# Tuning a nanobody against the ATP synthase epsilon chain

Target, the ATP synthase epsilon chain of a Paracoccaceae bacterium: MHFDLVSPEKSVASIEVDAVDLPGVEGDMTAMDGHLPMLTSLRPGFVKARVGGDETRYVVAGGFVEITADSVTVLADEVFPEEEFTTPVLDDLVSRLEETASTKEMQEKDKAEKRLGDAISLRSQISH

Starting nanobody: DVQLQESGGGSVQAGGSLTLSCTASGLTNGNYYAGWYRQAPGKERELIATIMKQGGIMYKDSVQGRFIITRDNTGDNTKSTVTLQMNRLKPEDTAVYYCNTFDISEPDPTWGQGTRVTVSS

Folding the sequences together gives this model.
């Protein structure tokens, strides 16, 4: 299956994979060959591309994913390869999400605070 | 190289409508993703509406139901017109609006100058 991971600035990955794990807003999900067509939003979290026994991880700060029977395309707001997602990078992301949540009201504020919480929870998963 | 030009910005009162247009040229394939982004003063540029490579359409919650993105690839896979129809505009929609389209085979997209939208209360 073909996997594309794109940010506004560049193509981050374009590779053939066995599966992709995705942090969907309605729950974690896995895309494989023969997956039903799907279009959904991503929450802050890890996108994991699996090839054989190997796994490459990327952190996304939200975005969209389009899944077909033979492809997965992620348009992320921001993308960090796992080795580049350090504590200062996470702190900056959290600060920007806090500011966004402060400008929202009612249901939009609830959603922004959930995204913020998802990003904060990444702190325990980074190694630098 | 992909060349982008945004237009259609202006000033409107809250509740009004505007239609933004983006002409993209230099495309190598007519099936690119296309997106509208906006940047309010002091904020990060955010993706608000997109047409995915396979034609799926996504909106950020803040514009869902008010904005409509469309794309017209007229006759030539190297050119595309992307439109953002903005309805029931709110003061928080005030920003510079940018379009972008991305062919995954291209190294990096180039941003245009954008088009300014001002919504007064």
């Amino acid at each position: 299956m073909h996997f594309d991971l794109v940010s506004p600035e560049k193509s981050v990955a374009s590779i053939e994979v066995d599966a992709v794990d995705l942090p969907g807003v309605e729950g974690d999900m896995t895309a494989m060959d023969g997956h039903l067509p799907m279009l959904t939003s991503l929450r802050p979290g890890f996108v994991k591309a699996r090839v054989g026994g190997d796994e490459t991880r990327y952190v996304v700060a939200g975005g969209f994913v389009e899944i077909t029977a033979d492809s997965v395309t992620v348009l992320a707001d921001e993308v960090f390869p796992e080795e580049e997602f350090t504590t200062p990078v996470l702190d900056d992301l959290v600060s920007r999400l806090e500011e966004t949540a402060s400008t929202k009201e009612m249901q939009e504020k609830d959603k922004a605070e959930k995204r913020l919480g998802d990003a904060i929870s990444l702190r325990s998963q980074i190694s630098h | 190289d992909v060349q982008l030009q945004e237009s259609g910005g202006g000033s409107v009162q809250a509740g009004g409508s505007l239609t933004l247009s983006c002409t993209a040229s230099g495309l190598t394939n007519g099936n690119y993703y296309a997106g509208w982004y906006r940047q309010a003063p002091g904020k990060e540029r955010e993706l608000i509406a997109t047409i995915m490579k396979q034609g799926g359409i996504m909106y950020k919650d803040s514009v869902q139901g008010r904005f409509i993105i469309t794309r017209d690839n007229t006759g030539d896979n190297t050119k595309s017109t992307v439109t953002l129809q903005m309805n029931r505009l709110k003061p928080e929609d005030t920003a510079v609006y940018y379009c972008n389209t991305f062919d995954i085979s291209e190294p990096d997209p180039t941003w245009g100058q954008g088009t300014r939208v001002t919504v007064s209360s």

The site is mostly β-sheet. Target Val6, Leu39, Phe64 and Leu75 offer a hydrophobic surface, flanked by acidic Asp4 and Glu66 and a loop carrying Pro8 and Glu9. The binder's CDR2 lies over target Phe64 and Glu66, while CDR3 covers the stretch from Asp4 to Ser11.

Numbering is sequential along each chain, not an antibody scheme. All structures and binding changes here are computed predictions, not observations. Each step modifies the parent sequence, the best design so far.

## Step 1: Q54N, F102H

In the model, this pair appears highly beneficial to binding. Binder Asn54 keeps the backbone hydrogen bond to target Glu66, adds one through its shorter side chain, and reaches Thr68. Binder His102 covers target Val6, Lys10 and Ser11 as phenylalanine did. Better bonding around Glu66 may explain the gain, though neither change is isolated. Both carry forward.

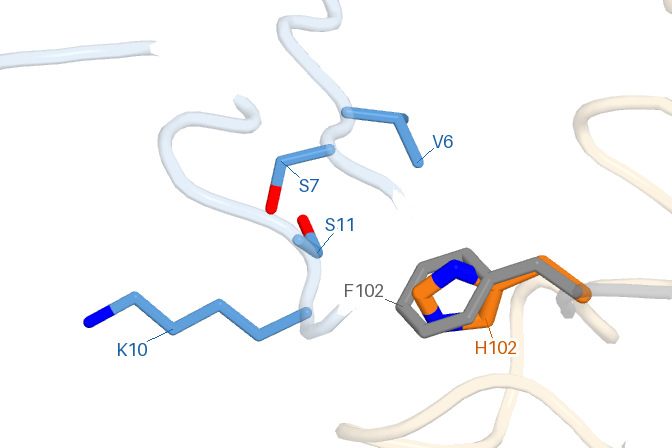
F102H beside target Val6, Lys10 and Ser11, with the old side chain gray, the new one orange and target residues blue. Only one of the repeated predictions is pictured each time, with dashes for its possible hydrogen bonds; the text goes by what most predictions agree on, which may be fewer bonds.

## Step 2: M52F, M58K, P109A

This variant is predicted to underperform the parent sequence by far. In the parent, binder Met52 and Met58 both touch target Phe64, and binder Pro109 meets the Pro8 loop. No reliable complex emerges, so contacts cannot identify the cause.

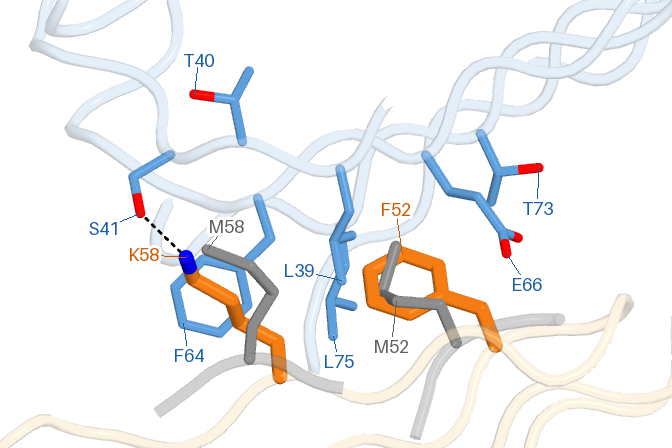
M52F and M58K with target Leu39, Phe64, Glu66 and Leu75.

## Step 3: M58K, I104L, P107R

The prediction for this variant is that it binds much worse. Binder Lys58 still reaches target Leu39 and Phe64 but loses methionine's contacts with Thr40 and Ser41. Binder Leu104 grazes target Asp4, and binder Arg107 keeps the backbone bond to target Ser11. A charge on the hydrophobic patch is the likeliest cost.

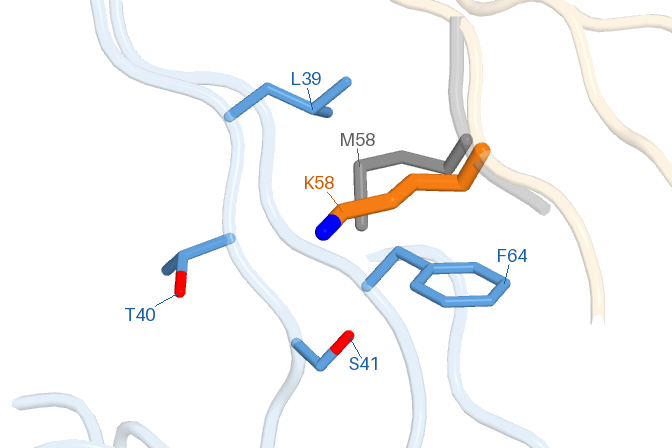
M58K with target Leu39, Thr40, Ser41 and Phe64.

## Step 4: Y32T, Y33L, M52V

Relative to the parent sequence, this variant is expected to bind far worse. The binder's tyrosines both covered target Val6, and its methionine spanned Phe64 to Leu75. Shrinking all three may remove too much packing, but the model finds no dependable placement to confirm this.

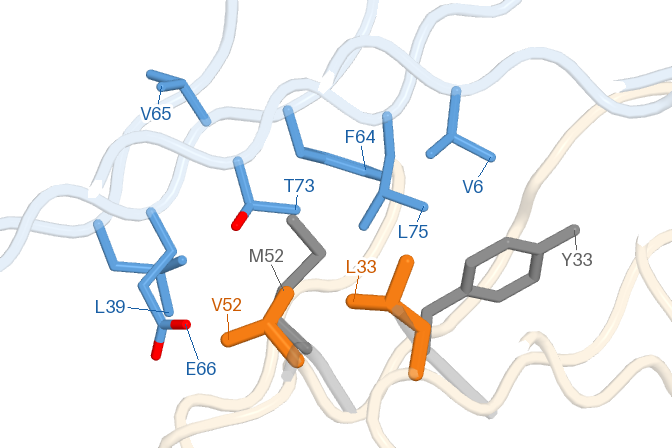
M52V and Y33L with target Val6, Phe64, Thr73 and Leu75.

## Step 5: Y33V, T50L

The binder with these changes is predicted to bind much less avidly. Binder Val33 only brushes target Thr73, where tyrosine lay against Val6 and Leu75. Binder Leu50 meets target Phe64 and Leu75 as threonine did. Valine may be too short, or leucine may crowd the sheet.

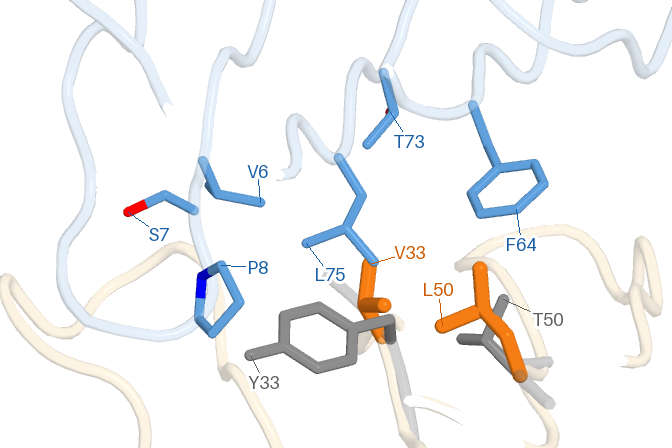
T50L and Y33V with target Val6, Phe64, Thr73 and Leu75.

## Step 6: Y33L, M52F, I104L

With these changes in place, predicted binding rises. Binder Phe52 retains methionine's contacts with target Phe64, Glu66, Thr73 and Leu75 and adds Leu39 and Val65. The broad ring plausibly fills this hydrophobic surface better. Binder Leu33 keeps target Leu75 but releases Val6, while binder Leu104 settles against target Asp4. Binder Asn100 gains a hydrogen bond to the backbone of target Pro8.

All three carry forward. Each appeared earlier in a losing combination, so a group's result is no verdict on its members.

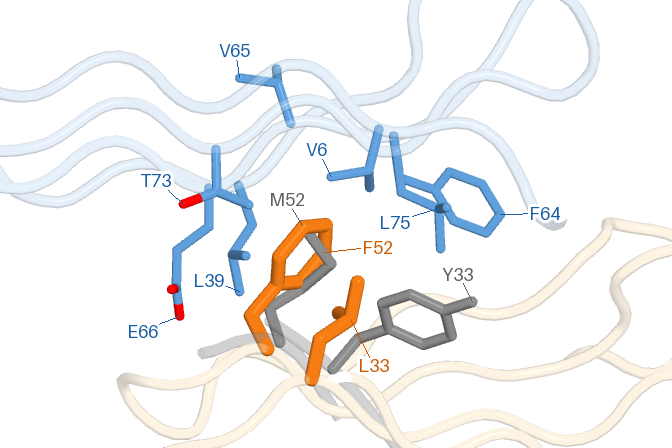
M52F and Y33L with target Val6, Leu39, Phe64, Val65 and Leu75.

## Step 7: K53P, N54A, Y59Q

These changes appear beneficial to modelled binding. Binder Pro53 trades lysine's salt bridge to target Asp4 for contact with Thr73. Binder Ala54 loses the side-chain hydrogen bond to target Glu66 but keeps the backbone one, and binder Gly55 adds another. Binder Gln59 gives up a faint contact with target Phe64. Proline may hold the turn with its backbone amides facing the carboxylate. All three carry forward.

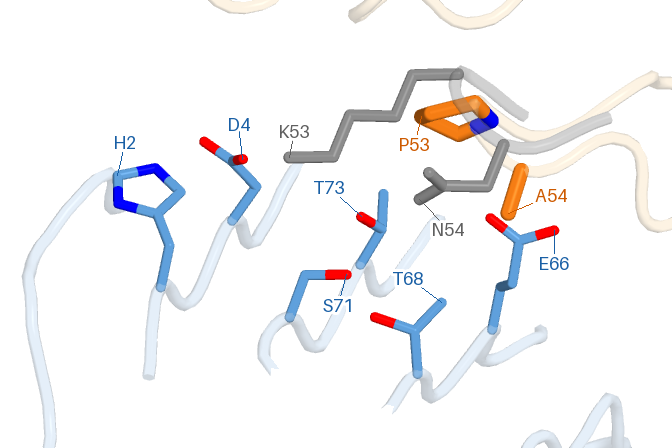
N54A and K53P with target Asp4, Glu66, Thr68 and Thr73.

## Step 8: P53Y, N100Y, P107H

As computed, this binder greatly underperforms the parent sequence. Binder Tyr53 adds contact with target Asp4, but hydrogen bonds disappear from binder positions 55, 100 and 107 to target Glu66, Pro8 and Ser11, respectively. The larger rings seem not to compensate for these anchors.

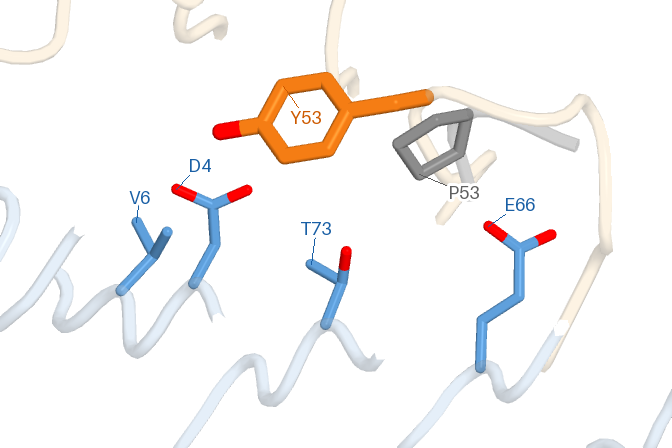
P53Y with target Asp4, Val6, Glu66 and Thr73.

## Step 9: A54S, I57T, D108R

For this variant, the model says it binds about the same. Binder Ser54 adds a side-chain hydrogen bond to target Glu66 while binder Gly55 loses its own, perhaps an even trade. Binder positions 57 and 108 remain peripheral, which may explain the tolerated charge reversal. The parent sequence stays.

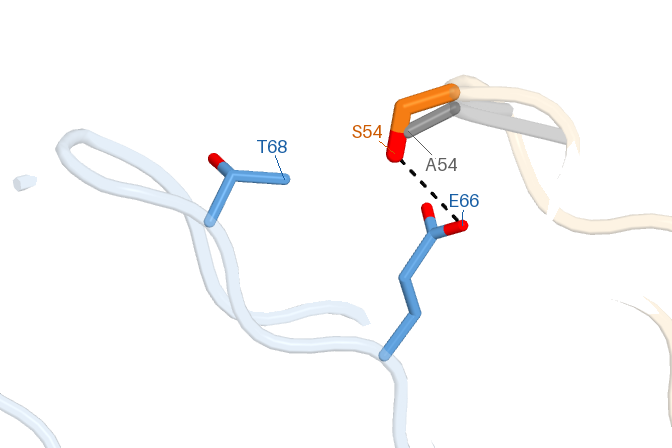
A54S with target Glu66 and Thr68.

## Step 10: F52Y, A54M, G56P

Relative to the parent sequence, this variant is predicted to bind far worse. Binder Tyr52 hydrogen-bonds to the backbone of target Phe64 but loses Val65 and Leu75. Binder residues 54 to 56 all lose their backbone bonds to target Glu66. Proline has no amide hydrogen to donate, so Pro56 probably contributes.

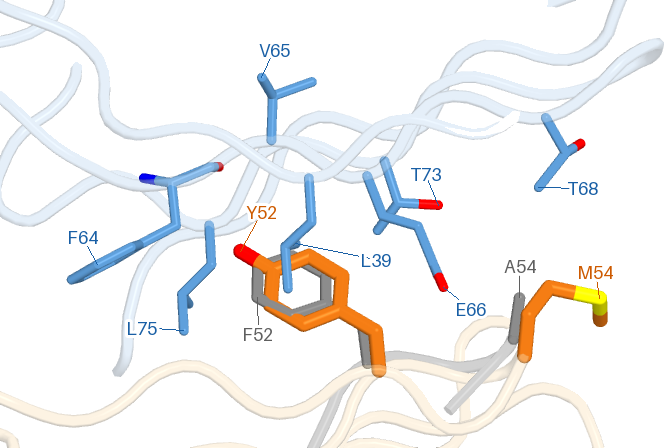
F52Y and A54M with target Phe64, Val65, Glu66 and Leu75.

## Step 11: N31L, F52I, D108H

This binder is expected to bind far less avidly than the parent sequence. It has no trustworthy docked structure. Binder Asn31 and Asp108 made only marginal contact, so suspicion falls on replacing the central Phe52 ring with a smaller, β-branched side chain.

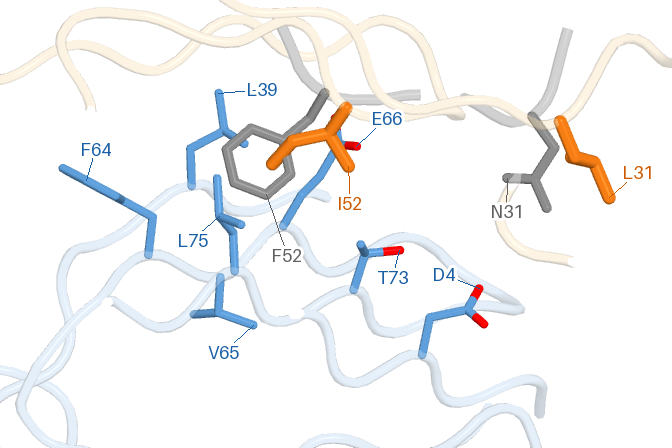
F52I and N31L with target Asp4, Leu39, Phe64 and Leu75.

## Step 12: G56Y, L104E

With this pair in place, computed binding falls sharply. The binder docks differently: its residue 56 leaves target Glu66 for Pro8, and its residue 104 leaves target Asp4 for the Phe64 region and a salt bridge with Arg115. These new contacts probably signal that the original fit is disrupted.

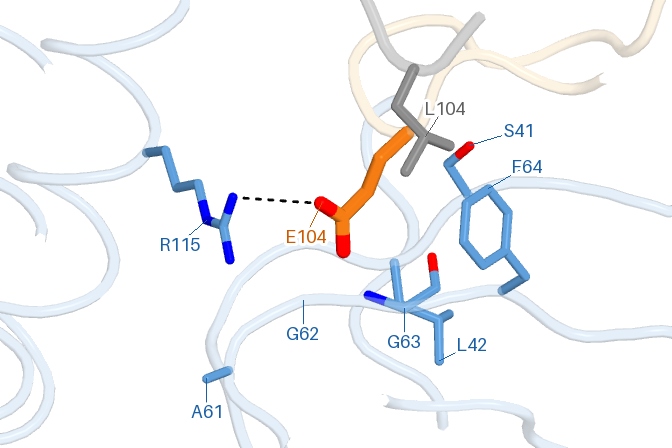
L104E, with the old binder laid onto the new pose, near target Ser41, Gly63, Phe64 and Arg115.

## Step 13: P53R, P107K

This pair appears detrimental to predicted binding. Binder Arg53 only skims target Glu66, Ser71 and Thr73, where proline sat against Thr73, and binder Leu33 loses that threonine too. Binder Lys107 preserves the backbone bond to target Ser11, making position 53 the likelier cause.

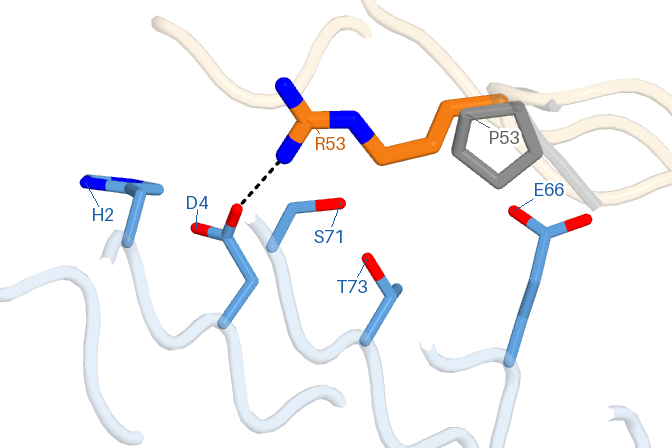
P53R with target Asp4, Glu66, Ser71 and Thr73.

## Step 14: L33F, P107F

In the model, this binder falls far short of the parent sequence. Binder Phe33 adds target Val6 and Leu75, and binder Phe107 keeps the bond to target Ser11. However, binder Gly55 loses its hydrogen bond to target Glu66, and binder Asn100 and Trp111 lose theirs to target Pro8. Added bulk may nudge the interface out of register.

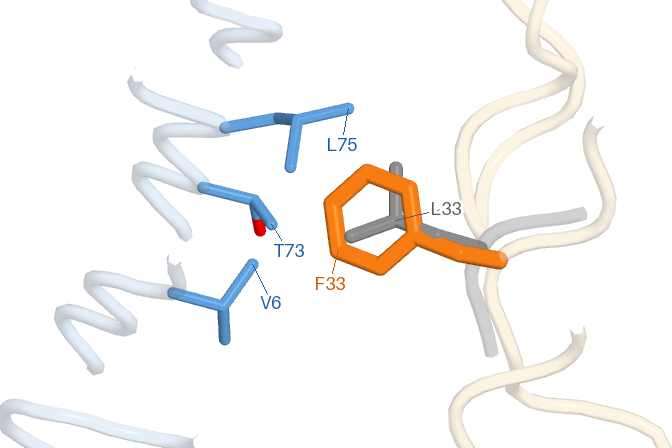
L33F with target Val6, Thr73 and Leu75.

## Step 15: P53D, M58R

The prediction here is much worse binding. Binder Asp53 loses target Thr73 and brings negative charge near Glu66. Binder Arg58 gains a hydrogen bond to target Ser41 but puts a charged side chain against Leu39 and Phe64, echoing lysine in step 3. Either mismatch could be responsible.

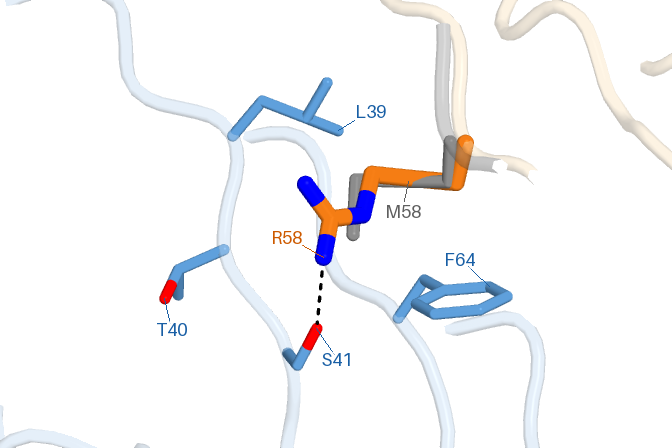
M58R with target Leu39, Thr40, Ser41 and Phe64.

## Step 16: L33R, G55S

Relative to the parent sequence, this pair is expected to bind worse. Binder Arg33 shifts from target Thr73 to hydrophobic Leu75, and binder Ser55 loses glycine's backbone bond to target Glu66. A partly buried charge or a distorted turn could explain the decline.

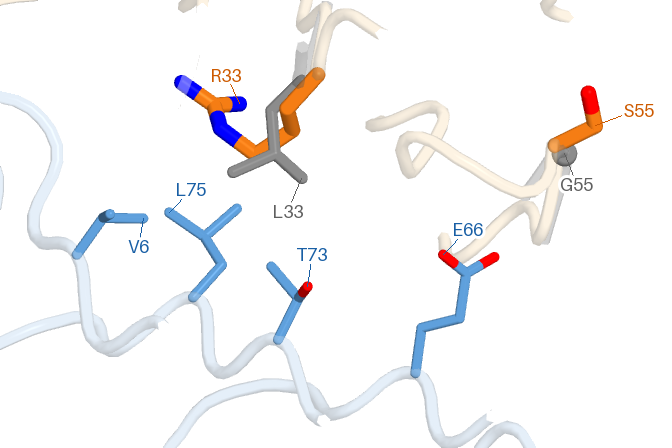
L33R and G55S with target Val6, Glu66, Thr73 and Leu75.

## Step 17: I57T, E106R, P107R

By prediction, this binder should bind about as avidly as the parent sequence, which stays. Binder positions 57 and 106 hardly engage the target before or after. Binder Arg107 keeps the main-chain bond to target Ser11, suggesting that this contact does not need proline.

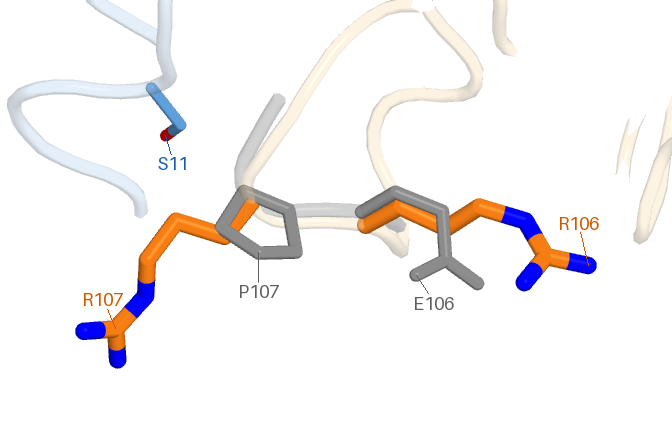
P107R and E106R with target Ser11.

## Step 18: G30R, S105D, P109A

With these changes in place, modelled binding stays about level. Binder positions 30 and 105 make no lasting contact either way. Binder Ala109 gains a backbone bond with target Glu9, while binder Trp111 loses its bond to target Pro8, possibly cancelling out. The changes are not kept.

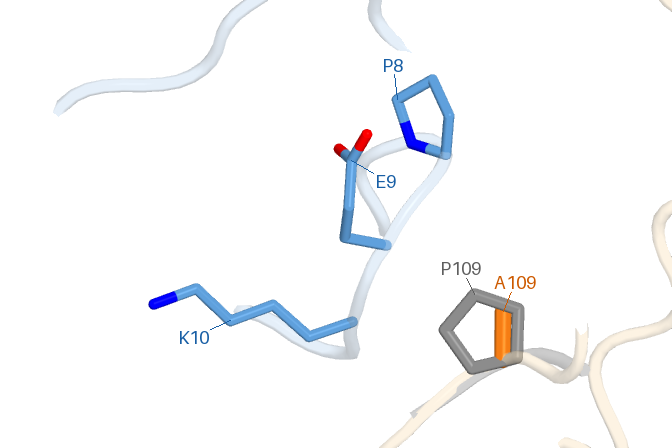
P109A with target Pro8, Glu9 and Lys10.

## The resulting design

The best design comes from step 7 and is predicted to bind far better than the start. It carries Y33L, M52F, K53P, Q54A, Y59Q, F102H and I104L.

Final sequence: DVQLQESGGGSVQAGGSLTLSCTASGLTNGNYLAGWYRQAPGKERELIATIFPAGGIMQKDSVQGRFIITRDNTGDNTKSTVTLQMNRLKPEDTAVYYCNTHDLSEPDPTWGQGTRVTVSS

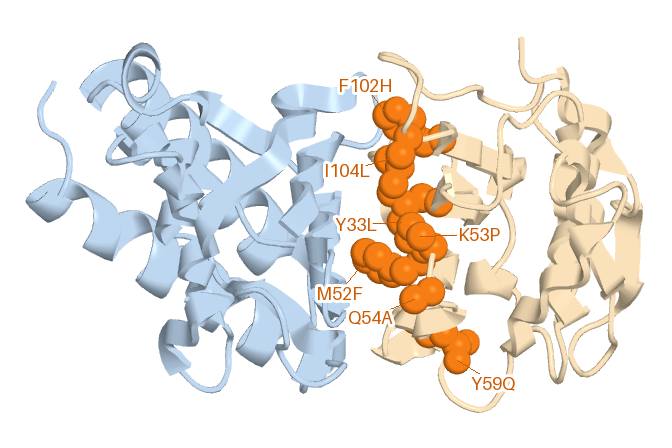
The final complex, with the target pale blue, the binder pale orange and side chains that differ from the start as orange spheres.

## What this target wants

The predictions favor a hydrophobic CDR2 face. Binder Phe52 spreads across target Leu39, Phe64 and Leu75, supported by binder Met58, Leu47 and Thr50. Alongside Phe52, a medium, uncharged leucine is favored at binder position 33.

They also favor a compact binder turn of Pro53, a small residue at 54, Gly55 and Gly56, offering backbone hydrogen bonds to target Glu66. At the other edge, binder Asn100 and the backbone of residue 107 anchor target Pro8 and Ser11, while binder His102 and Leu104 cover target Val6 and Asp4.

Designs fare worse with charge at binder positions 33 or 58, replacement of Pro53 or the turn's glycines, or valine, isoleucine or tyrosine at 52. These are inferences from combined changes. Binder positions 30, 57 and 105 to 109 accept some substitutions with no predicted gain.